Q: The target is a recombinase family protein from Pantoea ananas.

Target sequence: MIKFYHMITIQILILSLPGKKKVKMPAIFAYYRVSRFEESLESQCHKIYTAGFVIEPCHVFIDQQPGDRSMGNRPVFQSLLFELCRGDILVTSNISYLGNSAEDILSTLRALEKKGIVIYCLNISRNEIAEPHNEIMFKSIEAVAQLEKNKVLERMYRKLSTN

Starting minibinder sequence: SLLSAEEMREKLREIARMLEAGDREGAARFVDENFGPAFEEQLRRLAEIPEARELALEILEGLRKMSPEERRRFLRQLMMIIAMIRAAAEQ

The two are predicted to dock like this:
Amino acid sequence: MIKFYHMITIQILILSLPGKKKVKMPAIFAYYRVSRFEESLESQCHKIYTAGFVIEPCHVFIDQQPGDRSMGNRPVFQSLLFELCRGDILVTSNISYLGNSAEDILSTLRALEKKGIVIYCLNISRNEIAEPHNEIMFKSIEAVAQLEKNKVLERMYRKLSTN
Amino acid sequence: SLLSAEEMREKLREIARMLEAGDREGAARFVDENFGPAFEEQLRRLAEIPEARELALEILEGLRKMSPEERRRFLRQLMMIIAMIRAAAEQ
């Protein structure tokens, strides 16, 4: 709520200063995932608005019944990713909506981070993910995921220890 | 010292259970109690593997620049994110 409004206020003030370059306002996007056994759209909307986000209708992206498709095979999410620009904000009520598997969620978070997107996952925190340590946060997530998913790293570690 | 993969999975499931119940504060306390120095030690071991060395060293360097309070908040978020990602994968 409050952090978001302060950011918009600061941008307006910068645009008002004489001799300053024009600064683009960050757009705020919301991504919703609706399926039979998951959180309702109404509940997701409530959480996002209660957190203080005001989302223009053109920035609302709703995926209905995405099934087991990866994010790369979700046309609604791909349209959202195409529209997102550096500095924009993406809000979702649950981090698990950003993929169909751990690898898919990590890949999606990585793509968003690489584009410079500010990410809010409201089930994790009221604040943006990883600020001010975004780079190290996403690298750490990758490292832990690799240790658990990819037994190749574990095998390499054991090989070095036994030599 | 190091958490086994099975110990790690068990602790991550507990965090996910607390978050699904809306107990973010309980999850944060659980992270503080279970993951402090062990994470850095695992990174030091990971740095001994040539394929992972650069990544592990970058993370360790980032942690060294943080205050103890910043490291605690960072680790809380990290473990919560990983726990929820893994819970989604187990569905």

All structures and binding effects discussed here are computed predictions, not measurements.

The first design carries p.Ala5Pro and p.Ile59Val. Binder Ala5, in helix 1, grazes target Glu154, and Ile59, in helix 3, rests against target Ser140. Is there any binding benefit?

A: Yes, a predicted benefit, so this becomes the working design. Pro5 meets target Glu148, Glu154 and Tyr157, while Val59 touches target Lys139 and Ser140. Proline's rigid ring may seat the start of helix 1 against the target, though either mutation could contribute.

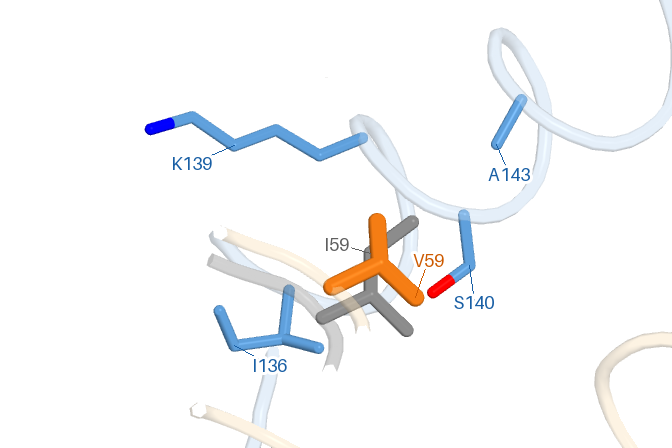
The p.Ile59Val site, with the old side chain gray, the new one orange, and target Ile136, Lys139, Ser140 and Ala143 blue. Dashes in these pictures mark polar contacts in a single prediction; the discussion ignores those that don't recur across predictions.

Q: In binder helix 2, Phe39 contacts target Val144, and Glu48 just reaches target Met156. With p.Phe39Glu and p.Glu48Asp, would binding suffer?

A: Yes, predicted binding suffers, and neither is kept. Glu39 has no stable contact, and Asp48 only brushes target Lys159. Putting a charge beside a hydrophobic patch is the likelier cause.

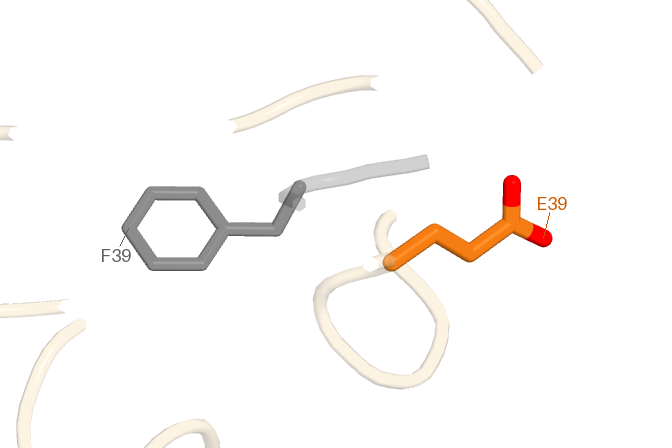
The p.Phe39Glu site, with the old binder overlaid on the new pose and no target residue near enough to draw.

Q: Binder Glu58 forms a salt bridge with target Lys139, and Leu78, in helix 4, lies against target Met137, Ser140 and Ile141. Would p.Glu58Gly with p.Leu78Phe help or hurt?

A: They hurt badly in the prediction, so both are dropped. Gly58 loses the salt bridge, Phe78 adds target Val144 to leucine's partners, and the binder shifts position. Lost charge pairing, a helix loosened by glycine and crowding by the ring could all contribute.

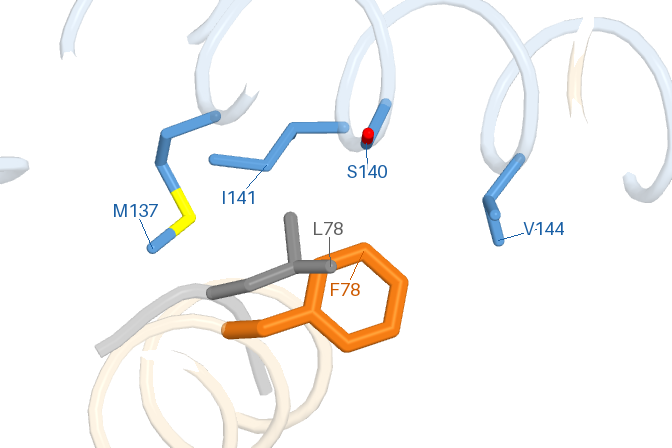
The p.Leu78Phe site with target Met137, Ser140, Ile141 and Val144.

Q: Binder Pro5 touches target Glu148, Glu154 and Tyr157. Does binding rise after p.Pro5Val?

A: No, it is predicted to fall, so Pro5 stays. Val5 touches target Leu153 and Tyr157 but neither glutamate, and binder Met8 and Gln42 lose target Leu147. Proline seems to position this end of the binder better than valine does.

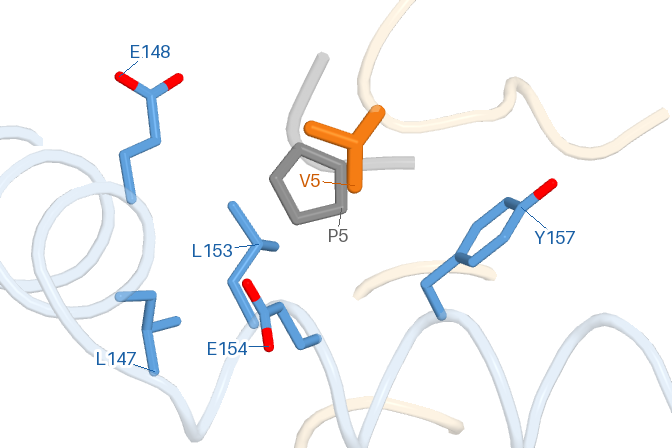
The p.Pro5Val site with target Glu148, Leu153, Glu154 and Tyr157.

Q: Binder Gln42, in helix 2, leans on target Leu147. Following p.Gln42Asn, how does the binder compare with the working design?

A: It is predicted to bind better, and Asn42 is carried forward. It still touches target Leu147, which binder Phe39 now reaches too. The shorter amide may let helix 2 settle closer around that leucine.

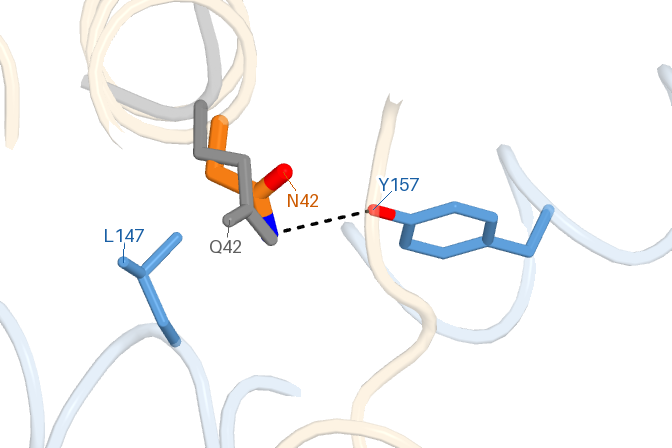
The p.Gln42Asn site with target Leu147 and Tyr157.

Q: Binder Phe74, in helix 4, sits among target His133, Ile136, Met137 and Ser140. Is p.Phe74Val a good or bad idea for binding?

A: A bad idea: predicted binding drops sharply, and Phe74 stays. The variant cannot be placed reliably on the target, so its contacts are unknown. Valine is probably too small to cover the surface that the phenyl ring fits.

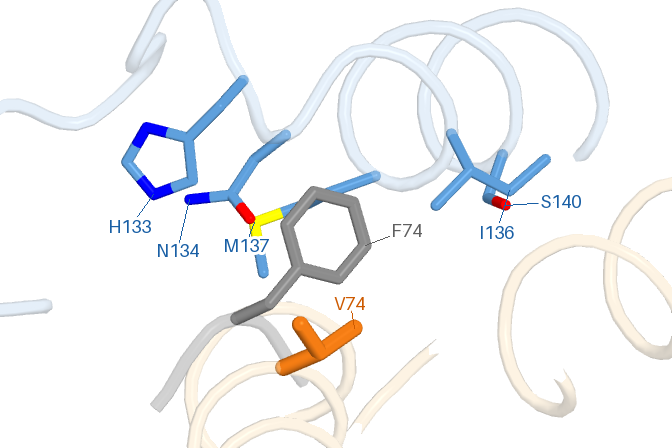
The p.Phe74Val site with target His133, Ile136, Met137 and Ser140.

Q: Binder Leu3, in the opening loop, skims target Tyr157, while Leu78 contacts target Met137, Ser140 and Ile141. Is there any benefit from p.Leu3Arg with p.Leu78Arg?

A: None. The pair is a large predicted liability and is discarded. No trustworthy bound arrangement emerges. Burying a charged arginine against target Met137 and Ile141 is a plausible cause, although Arg3 may share the blame.

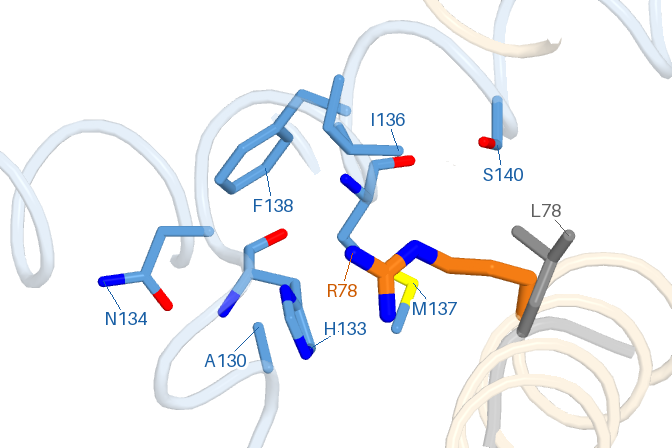
The p.Leu78Arg variant overlaid on the earlier design's pose, with target residues including Ile136, Met137, Phe138 and Ser140.

Q: Binder Ala52, in helix 3, has no lasting target contact, and Ala88, in helix 4, lightly touches target Ser96 and Ile105. Would binding suffer with p.Ala52Lys and p.Ala88Lys?

A: No, modelled binding actually improves, and both join the working design. Lys52 hydrogen-bonds to target Gln146. Lys88 forms a salt bridge with target Asp68 and lies along target Asn100, Ser101 and Ile105. Both lysines reach polar partners beyond alanine's range, which may explain their joint gain.

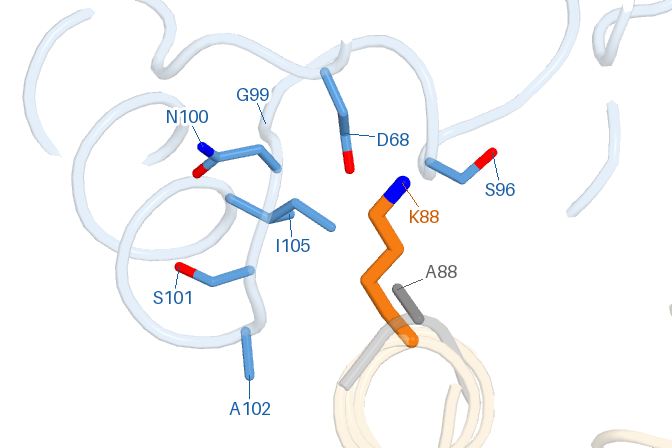
The p.Ala88Lys site with target Asp68, Ser96, Asn100, Ser101 and Ile105.

Q: Binder Ser4 rests on target Tyr157, and Phe74 on target His133, Ile136, Met137 and Ser140. Would p.Ser4Val with p.Phe74Trp help or hurt?

A: They hurt predicted binding, and neither is kept. Val4 retains the tyrosine contact, but Trp74 loses target His133 and Ser140. Taken with p.Phe74Val, this suggests a site suited to phenylalanine's size and shape, though Val4 could also matter.

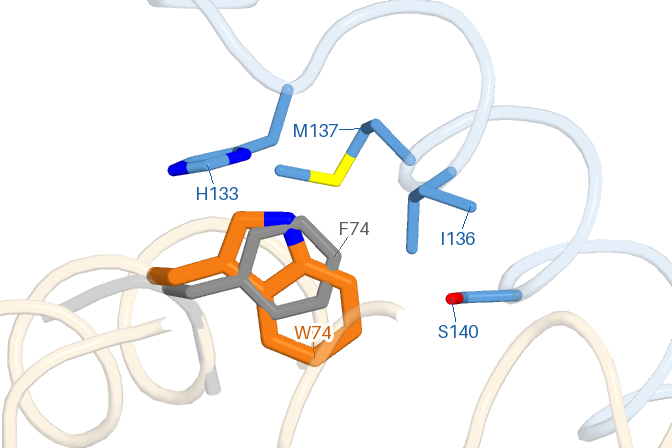
The p.Phe74Trp site with target His133, Ile136, Met137 and Ser140.

Q: Binder Arg24, in helix 2, hydrogen-bonds to the backbone of target Leu122 and touches target Ile124 and the similarly charged Arg126. Binder Glu58 pairs with target Lys139. Does binding rise after p.Arg24Lys and p.Glu58Ala?

A: No, computed binding falls steeply, so the working design stands. Lys24 keeps only the hydrogen bond, and Ala58 merely grazes target Ile136 and Lys139. Both designs that remove Glu58 fare very poorly, which points to its salt bridge, but neither changes it alone.

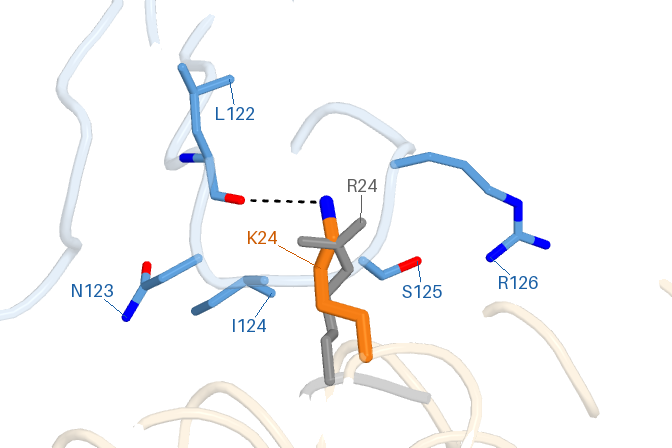
The p.Arg24Lys site with target Leu122, Ile124 and Arg126.

Q: In binder helix 4, Glu70 brushes target His133, and Leu78 meets target Met137, Ser140 and Ile141. Following p.Glu70Lys and p.Leu78Met, how does the binder compare with the working design?

A: It is predicted to bind worse, so both are set aside. Lys70 finds no stable partner, Met78 misses target Ile141, and binder Gln77 loses its hydrogen bond to the backbone of target Ala130. Leucine's compact, branched shape may fit better than methionine, phenylalanine or arginine, although each replacement comes with a second mutation.

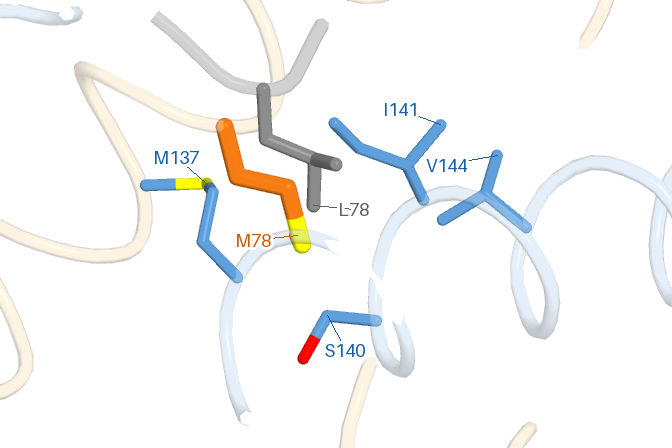
The p.Leu78Met site with target Met137, Ser140, Ile141 and Val144.

Q: Binder Leu46, in helix 2, contacts target Ala143, Gln146, Leu147 and Leu153, while Met84, in helix 4, touches target Ile95. Is p.Leu46Lys with p.Met84Leu a good or bad idea?

A: Neither, really. Predicted binding holds about steady, and the working design is unchanged. Lys46 keeps only target Leu147, and Leu84 moves to target Ile124. The contacts don't explain why the lost packing costs so little.

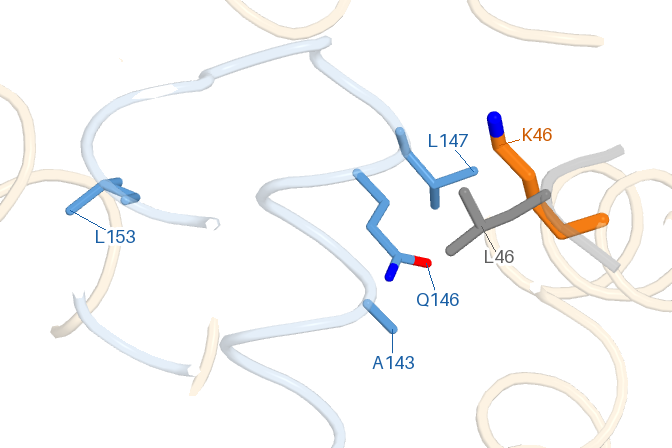
The p.Leu46Lys site with target Ala143, Gln146, Leu147 and Leu153.

Q: Binder Ser4 contacts target Tyr157, and Leu19, in helix 1, just reaches target Asn123 and Ile124. Is there any benefit from p.Ser4Thr with p.Leu19Tyr?

A: None. They are a major predicted liability and are dropped. Thr4 only skims target Tyr157, Tyr19 has no persistent contact, and binder Arg24 loses its hold on target Leu122 and Ile124. The bulkier Tyr19 may disturb how that target loop is held, but its effect is not isolated.

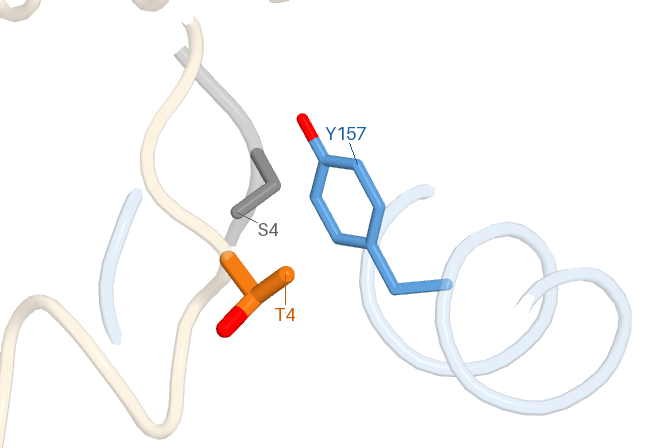
The p.Ser4Thr site with target Tyr157.

Q: In binder helix 4, Ile82 touches target Ile141 and Val144, and Ile85 touches target Ala102, Ile105 and Leu106. With p.Ile82Ala and p.Ile85Leu, would binding suffer?

A: No, it is predicted to improve, and both are carried forward. Ala82 keeps target Val144, and Leu85 keeps target Ala102 and Ile105. Nearby, binder Leu78 gains target Val144, and binder Ile81 gains target Ile141. Less bulk may let the helix sit closer, and both new residues favor a helix more than isoleucine does.

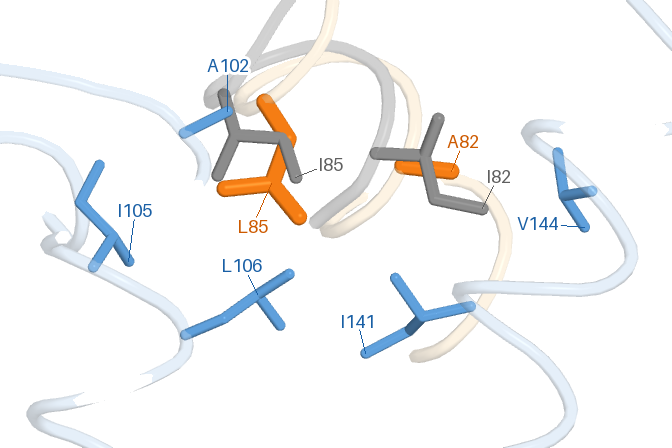
The p.Ile85Leu and p.Ile82Ala sites with target Ala102, Ile105, Leu106, Ile141 and Val144.

Q: Binder Leu19 grazes target Asn123 and Ile124, and Ala82 rests against target Val144. Would p.Leu19Trp with p.Ala82Phe help or hurt?

A: They hurt in the prediction, and neither is kept. Phe82 reaches target Ala102, Ile141, Val144 and Ala145, but Trp19 has no stable partner, and binder Arg24 again loses target Leu122 and Ile124. Either ring might displace the binder, costing more at that loop than it gains locally.

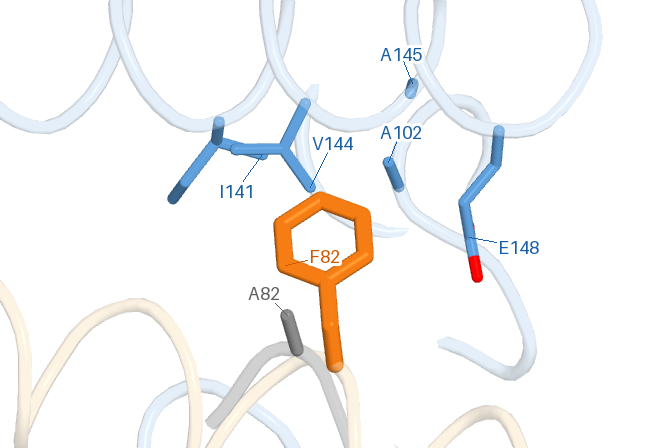
The p.Ala82Phe site, with the old binder overlaid on the new pose, beside target Ala102, Ile141, Val144 and Ala145.

Q: Which design is best overall?

A: The one combining p.Ala5Pro, p.Gln42Asn, p.Ala52Lys, p.Ile59Val, p.Ile82Ala, p.Ile85Leu and p.Ala88Lys. It is predicted to bind far better than the start, with a confidently modelled interface.

Final sequence: SLLSPEEMREKLREIARMLEAGDREGAARFVDENFGPAFEENLRRLAEIPEKRELALEVLEGLRKMSPEERRRFLRQLMMIAAMLRAKAEQ

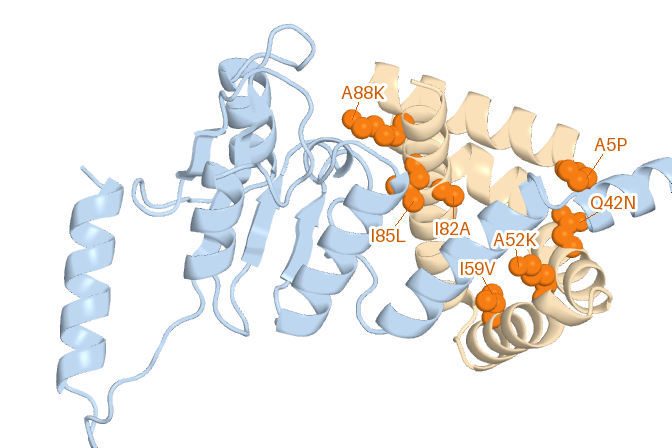
The whole final complex, with the target pale blue, the binder pale orange and side chains that differ from the start as orange spheres.

Q: What does this target want from a binder?

A: The predictions favor closely fitted hydrophobic side chains along the target helix from Ile136 to Leu147, supplied by binder Phe39, Phe74 and Leu78. Further along binder helix 4, they favor a small Ala82 together with Leu85, which meets target Ala102 and Ile105.

Around that core, they favor polar partners: binder Glu58 for target Lys139, and binder Arg24 and Gln77 for the backbone of the target loop from Leu122 to Ala130. Binder Lys52 and Lys88 help as a pair, although their hydrogen bond and salt bridge do not persist in the final model. Near target Leu147 and Tyr157, the binder's short Asn42 and rigid Pro5 are preferred.

The evidence is cleanest for binder Pro5, Asn42 and Phe74, where single mutations isolate the effect. The predictions argue against shrinking Phe74 and, less directly, against enlarging it, placing charges at binder positions 39 or 78, removing Glu58, or introducing aromatic rings at positions 19, 78 or 82.